Biochemist: The target is ribosomal silencing factor RsfS from Thermodesulfobacteriota: MSSRVKREALATKKTVLKPEDLARLMAQLALNKKVHDLVIIDVRGLSSYADFILVASARSARHVQGVADYLEEELYRENITPLGIEGTDEGQWVLMDYGDVVFHLFFEPVREFYDIEGLWMDATRIKPEDWGLVLAEPTEEDENK

The starting nanobody is: QLQLVESGGGLVQPGGSLRLSCEASGFTVGSYAMGWYRQAPGKQRELVAYIFYSGFTIYADSVKGRFTISRDNAKNTVYLQMNSLRPEDTAIYYCAKSQGGYPSRSKNYWGKGTPVTVSS

Folding the sequences together gives this model.
């Protein structure tokens, strides 16, 4: 975790995707890996750092790690690199900071202990269906995570 | 050797439809991000539609709701369905294989292009 985060932070590279397109891409990738309770928070005008905050849950620490690894790999194929990623080793709470979009991925029980969404109570929530996002169908692989 | 061959362009009336095809050889389209770009006279080449390795798609604002990018891995072909065509869609349309990042016009592998003219 920390060594990769240090290298990624030193290579501060702004993506050319519009913030909404990056958020939609990241949200869809997370849904492809069957995260639960995905919330998309529009913080434009409320934050000087990000345009969108994503919050989602996974069923186990290993599921959290798998989702985070998948997102990073898929985004890297498109030359989209993070400013920083924290928490992957433990799989309890992963923060994936891509500048315009920040993704908070939780092992499900940990999410309720931290109230990240409460920090943004005044922000607009976007429903995944309003962005045309498609939920992945359950598979037997989901039961192993 | 990598090759992209576009087809399906032509002359069409406003409100009409065209389907562009981009047949690839030398690589598998499903293993890469692919895009359709266009260039009108005197303008820079601009992105029209892009399909990521994952299958996720994005579109230029000017074509959202009218154009659809898709791929058929069995035929090794990428398509652009263009509906409700307008005169401002007139351009040479290029298929491109992404070479390591969305969107890089200077780093793509480009097809030869297929002209589309929308006029009354």
């Amino acid at each position: 975790m920390s060594s990769r985060v240090k290298r990624e932070a030193l290579a501060t590279k702004k993506t050319v995707l519009k913030p909404e397109d990056l958020a939609r891409l990241m949200a869809q990738l997370a849904l492809n890996k069957k995260v639960h309770d995905l919330v998309i928070i529009d913080v434009r005008g409320l934050s000087s750092y990000a345009d969108f905050i994503l919050v989602a849950s996974a069923r186990s620490a290993r599921h959290v790690q798998g989702v985070a690894d998948y997102l990073e790999e898929e985004l890297y194929r498109e030359n989209i690199t993070p400013l920083g990623i924290e928490g992957t080793d433990e799989g309890q709470w992963v923060l994936m900071d891509y500048g315009d979009v920040v993704f908070h991925l939780f092992f499900e029980p940990v999410r309720e202990f931290y109230d990240i969404e409460g920090l943004w109570m005044d922000a607009t929530r976007i429903k995944p269906e309003d962005w045309g996002l498609v939920l992945a169908e359950p598979t037997e692989e989901d039961e192993n995570k | 050797q990598l090759q992209l061959v576009e087809s399906g362009g032509g002359l069409v009336q406003p409100g009409g439809s065209l389907r562009l095809s981009c047949e690839a050889s030398g690589f598998t389209v499903g293993s890469y991000a692919m895009g359709w770009y266009r260039q009108a006279p005197g303008k820079q080449r601009e992105l029209v539609a892009y399909i990521f390795y994952s299958g996720f798609t994005i579109y230029a604002d000017s074509v959202k709701g009218r154009f659809t990018i898709s791929r058929d891995n069995a035929k090794n072909t990428v398509y652009l369905q263009m509906n409700s065509l307008r005169p401002e869609d007139t351009a040479i349309y290029y298929c491109a294989k992404s070479q390591g990042g969305y969107p890089s016009r200077s780093k793509n592998y480009w097809g030869k292009g297929t002209p589309v003219t929308v006029s009354s």

Structural biologist: All structures here are models, and the effects on binding are computed from them rather than measured.

Biochemist: Before I put F56->K/Y102->I on the order sheet, does it hurt binding?

Structural biologist: Binder F56, in CDR2, rests against target R24, L25 and Q28. Binder Y102, in CDR3, touches target V16 and L17 and shares a backbone hydrogen bond with E78. Yes, predicted binding suffers, so we keep the starting design. No reliable pose emerges. Losing two aromatic surfaces may be the cause, but their effects can't be separated.

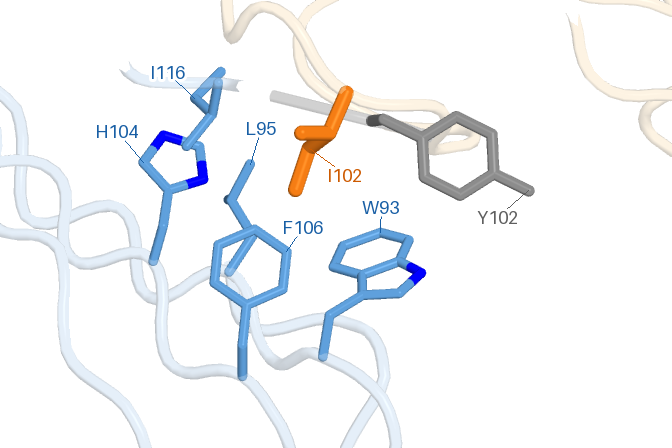
Binder Y102->I near target W93, L95 and F106, with the old binder overlaid on the new pose, the old side chain gray, the new one orange and target residues blue. The close-ups each come from a single predicted structure, whose polar contacts are dashed; the text counts only contacts that most of the models share.

Biochemist: Is F52->I/S98->I predicted to strengthen or weaken binding?

Structural biologist: Binder F52, in CDR2, lies against target L17, L25 and E78, while binder S98, in CDR3, has no consistent partner. It's predicted to weaken binding greatly, and is dropped. The pose is uncertain; isoleucine may cover less surface than the ring, though either replacement could be responsible.

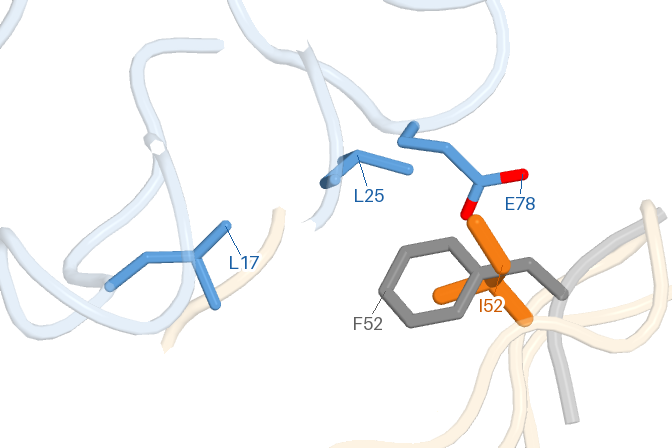
Binder F52->I with target L17, L25 and E78.

Biochemist: What does A33->R/F56->V do to affinity?

Structural biologist: Binder A33, in CDR1, grazes target E78, and binder F56 covers target R24, L25 and Q28. Predicted affinity falls sharply, so neither replacement stays. Without a trustworthy pose, I can only suggest that arginine crowds the interface or valine reaches too little of the helix.

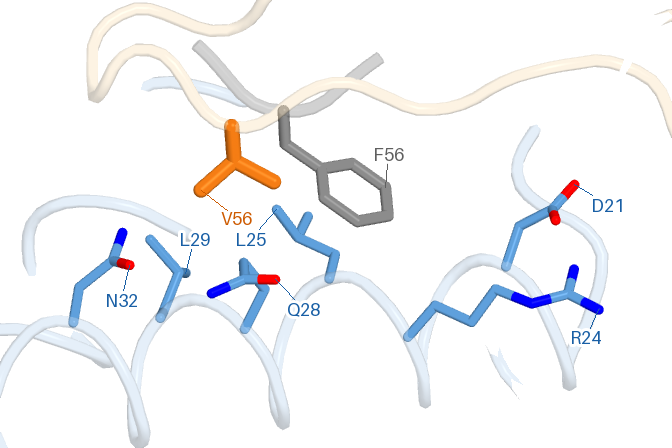
Binder F56->V with target R24, L25 and Q28.

Biochemist: Would G100->R/P103->D hurt binding?

Structural biologist: In CDR3, G100 skims target R77, E78 and N79, and binder P103 leans on target V16. No, the prediction is essentially neutral, and the starting design stays. The pose shifts, the arginine only brushes target N79, and the aspartate finds no stable contact. Neither charge appears to gain a useful partner.

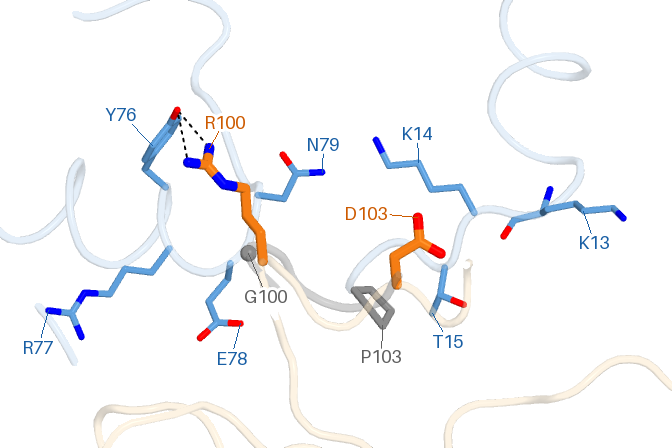
Binder G100->R/P103->D with target T15, R77, E78 and N79, the old binder overlaid on the new pose.

Biochemist: Should S54->V strengthen or weaken binding?

Structural biologist: Binder S54, in CDR2, only just reaches target L29 and E74. The replacement is predicted to strengthen binding, giving the best design so far. Valine settles against both residues, probably filling space with nonpolar surface that serine lacks. Elsewhere, binder Y102 gains a backbone hydrogen bond to target E78, though framework K64 approaches the similarly charged target K18.

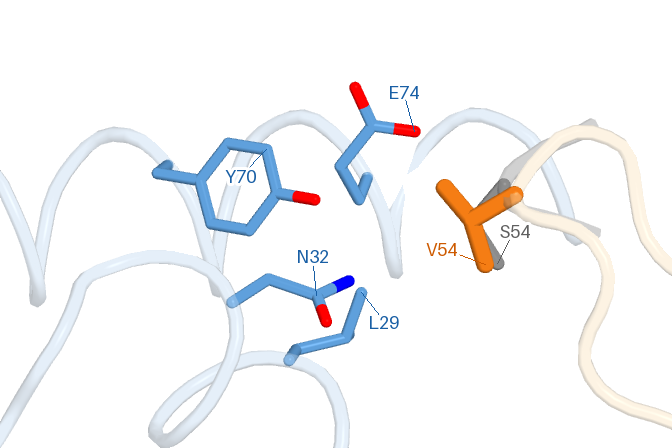
Binder S54->V with target L29, N32, Y70 and E74.

Biochemist: With that valine kept, what does Y102->K do to affinity?

Structural biologist: Binder Y102 contacts target V16 and L17 and has its backbone hydrogen bond to E78. Computed affinity drops steeply, so tyrosine stays. There's no dependable pose, but a charged lysine is plausibly a poor substitute for a ring against those hydrophobic residues.

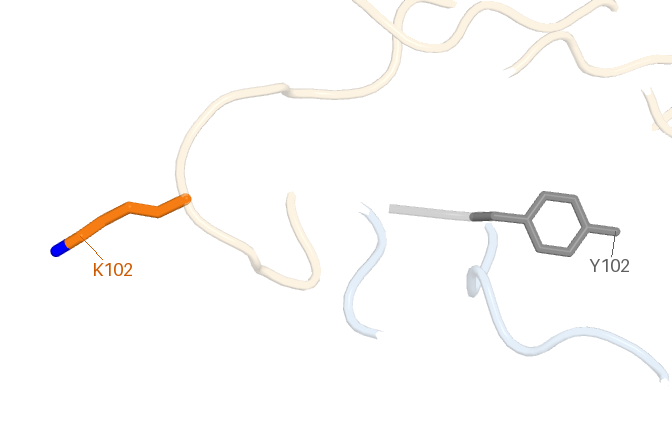
Binder Y102->K, the old binder overlaid on the new pose.

Biochemist: Before I order F56->L/P103->I, does it hurt binding?

Structural biologist: Binder F56 still meets target R24, L25 and Q28, and binder P103 meets target V16. No, it's actually predicted to help, and both replacements carry forward. Leucine retains target R24 and L25, while isoleucine reaches target I80. Binder T57 gains a backbone hydrogen bond to target R24, binder S104 a hydrogen bond to target N79, and binder R105 contact with target T15. Binder V54 loses its packing against target E74. Removing proline may let CDR3 settle differently, but neither replacement can take sole credit.

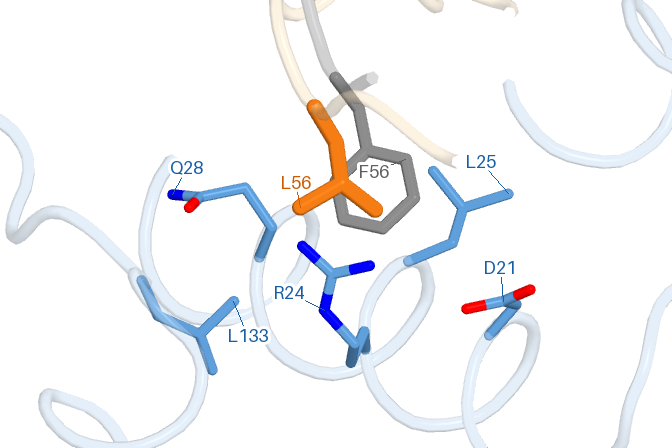
Binder F56->L with target D21, R24, L25 and Q28.

Biochemist: Is Y53->D/V54->W expected to strengthen or weaken binding?

Structural biologist: Binder Y53, in CDR2, lies along target E74 and R77, and binder V54 against target L29. It's expected to weaken binding severely, and is set aside. The model can't place the binder reliably. Aspartate might repel target E74, tryptophan might be too bulky, or both.

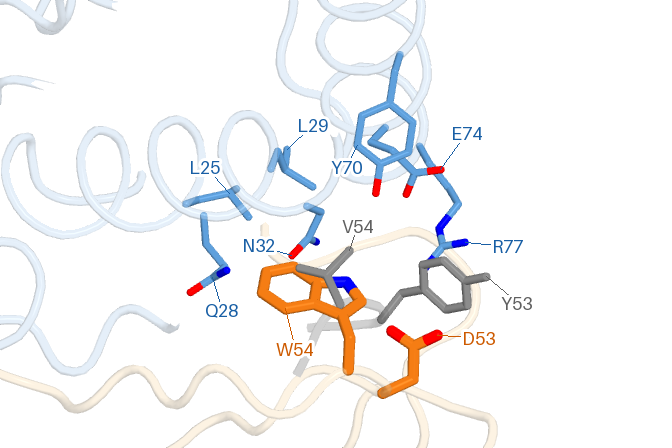
Binder Y53->D/V54->W with target L29, Y70, E74 and R77.

Biochemist: What does Y53->R do to affinity?

Structural biologist: It replaces the same tyrosine beside target E74 and R77. Predicted affinity rises, making this the best design so far. Arginine forms a salt bridge with target E74 and still lies against R77, so the attraction apparently outweighs having another positive charge nearby. Contact with target T15 also passes from binder R105 to I103.

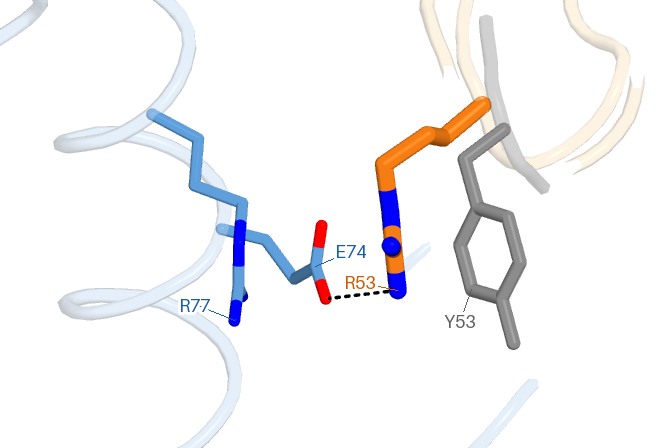
Binder Y53->R with target E74 and R77.

Biochemist: Does adding V54->L hurt binding?

Structural biologist: Binder V54 nestles against target L29. Yes, predicted binding suffers badly, so valine stays. Leucine contacts target E74 instead, and a new hydrogen bond between the backbones of binder Y102 and target E78 doesn't compensate. The spot beside target L29 seems to suit valine's compact shape.

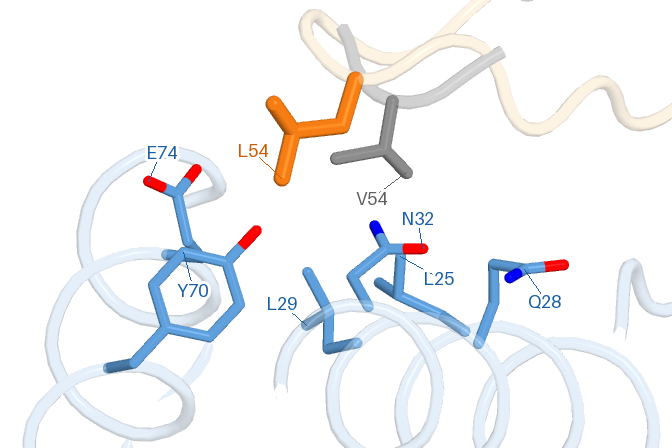
Binder V54->L with target L29, N32, Y70 and E74.

Biochemist: Is T57->Q predicted to strengthen or weaken binding?

Structural biologist: Binder T57, in CDR2, makes a backbone hydrogen bond to target R24. Predicted binding stays about the same, and threonine is retained. Glutamine makes the same bond, which presumably depends little on the side chain.

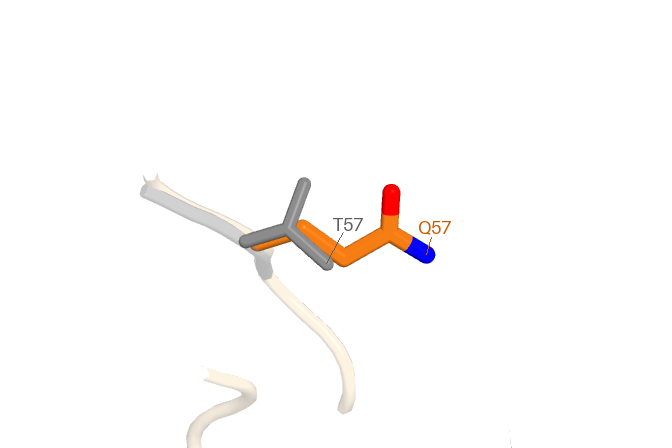
Close-up of binder T57->Q.

Biochemist: What does L56->K do to affinity?

Structural biologist: Binder L56 sits against target R24 and L25. Modelled affinity is much reduced, so leucine remains. No convincing pose is found, but lysine would bring a positive charge beside the target's arginine and offer its leucine a poorer hydrophobic partner.

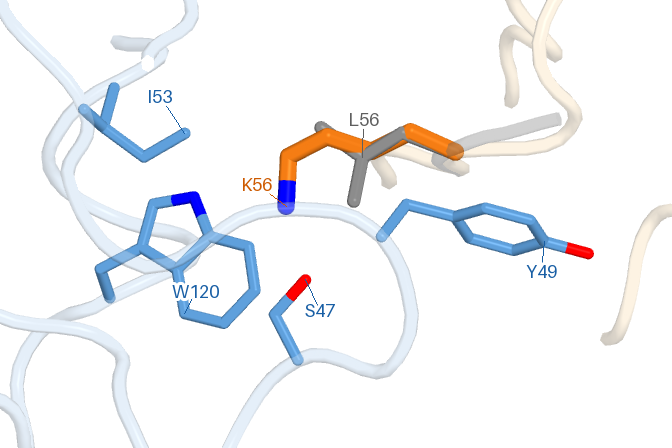
Binder L56->K with target S47, Y49, I53 and W120, the old binder overlaid on the new pose.

Biochemist: And before I order L56->G, does that hurt?

Structural biologist: It removes the side chain touching target R24 and L25. Yes, predicted binding suffers heavily, and leucine again stays. Glycine holds no lasting contact; binder F52 also loses target L17, and binder I103 loses target T15, although binder Y102 gains a backbone-to-backbone bond with target E78. Hydrophobic bulk here probably helps seat the wider interface.

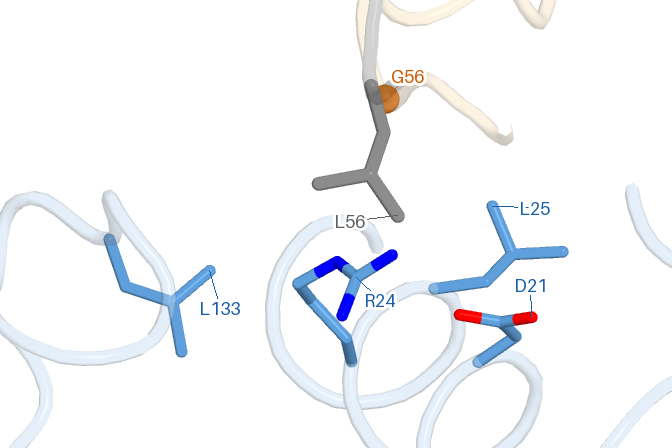
Binder L56->G with target D21, R24, L25 and L133.

Biochemist: Should G101->R strengthen or weaken binding?

Structural biologist: Binder G101, in CDR3, lightly contacts target R77, E78 and N79. The prediction is much weaker binding, so glycine is kept. Arginine merely grazes target R77 and E78, and the pose moves. Framework R45 gains a backbone bond with target K13, but binder Y102 loses target L17 and its bond to E78, and binder I103 loses target T15. There may be too little room for a large side chain.

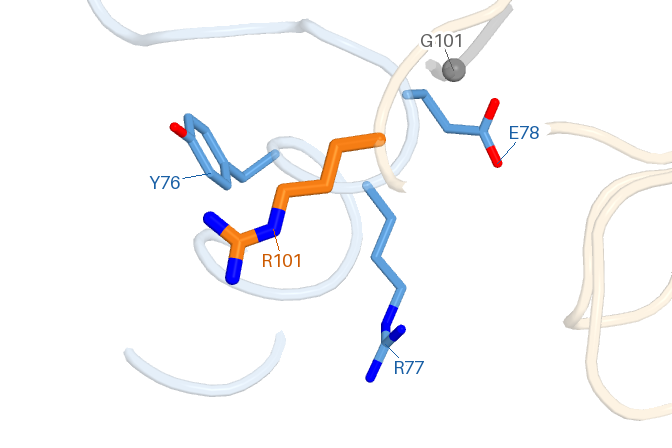
Binder G101->R with target Y76, R77 and E78, the old binder overlaid on the new pose.

Biochemist: What does R53->Y/V54->S do to affinity?

Structural biologist: Binder R53 pairs with target E74 and lies against R77, while binder V54 contacts target L29. Restoring both starting residues greatly reduces predicted affinity, so the variant is dropped. Tyrosine touches target E74 and R77 without a salt bridge, and serine only skims target L25, L29 and N32. That fits the earlier gains from each single replacement.

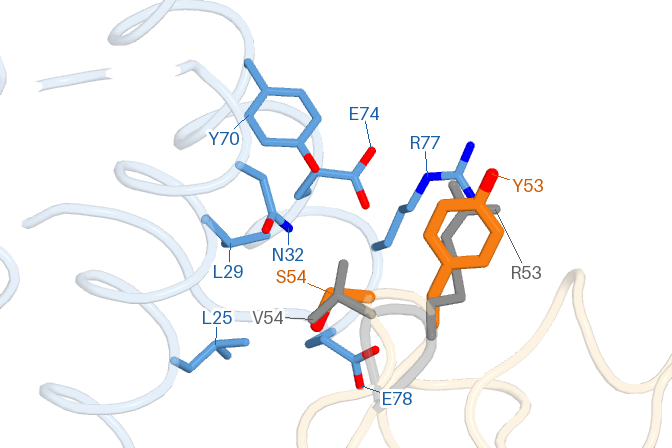
Binder R53->Y/V54->S with target L25, L29, N32, E74 and R77.

Biochemist: Which design comes out best overall?

Structural biologist: The one carrying Y53->R/S54->V/F56->L/P103->I. Its interface is modelled with confidence, and it's predicted to bind far better than the start: QLQLVESGGGLVQPGGSLRLSCEASGFTVGSYAMGWYRQAPGKQRELVAYIFRVGLTIYADSVKGRFTISRDNAKNTVYLQMNSLRPEDTAIYYCAKSQGGYISRSKNYWGKGTPVTVSS

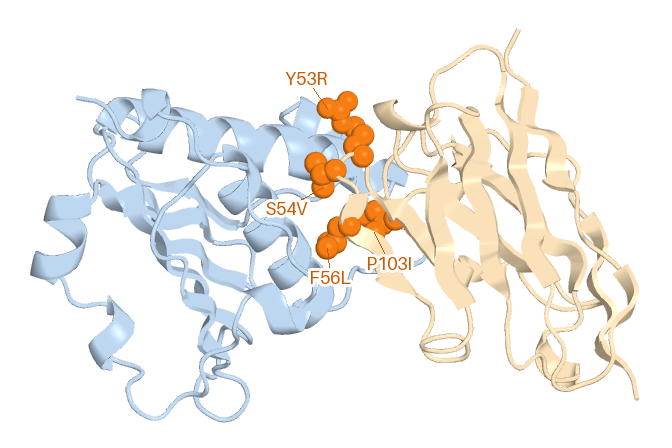
The whole final complex, with the target pale blue, the binder pale orange and side chains that differ from the start as orange spheres.

Biochemist: So what does this target want from a binder?

Structural biologist: The predictions favor a largely hydrophobic CDR2 against the target's helices: F52 on target L25, E78 and loop residue L17, a compact valine at binder 54 on target L29, and a sizeable nonpolar side chain such as leucine at binder 56 on target R24 and L25. Arginine at binder 53 adds a salt bridge to target E74. Supporting contacts join binder Y50, T57, I58 and D61 to target E78, R24, D21 and K18, respectively.

In CDR3, they favor glycine at 101 and tyrosine at 102, the latter against target L17. Binder I103 covers target T15, V16 and N79, though its own contribution isn't isolated. They argue against lysine at binder 56 or 102, glycine at 56, arginine at 101, and either shrinking 54 to serine or enlarging it to leucine.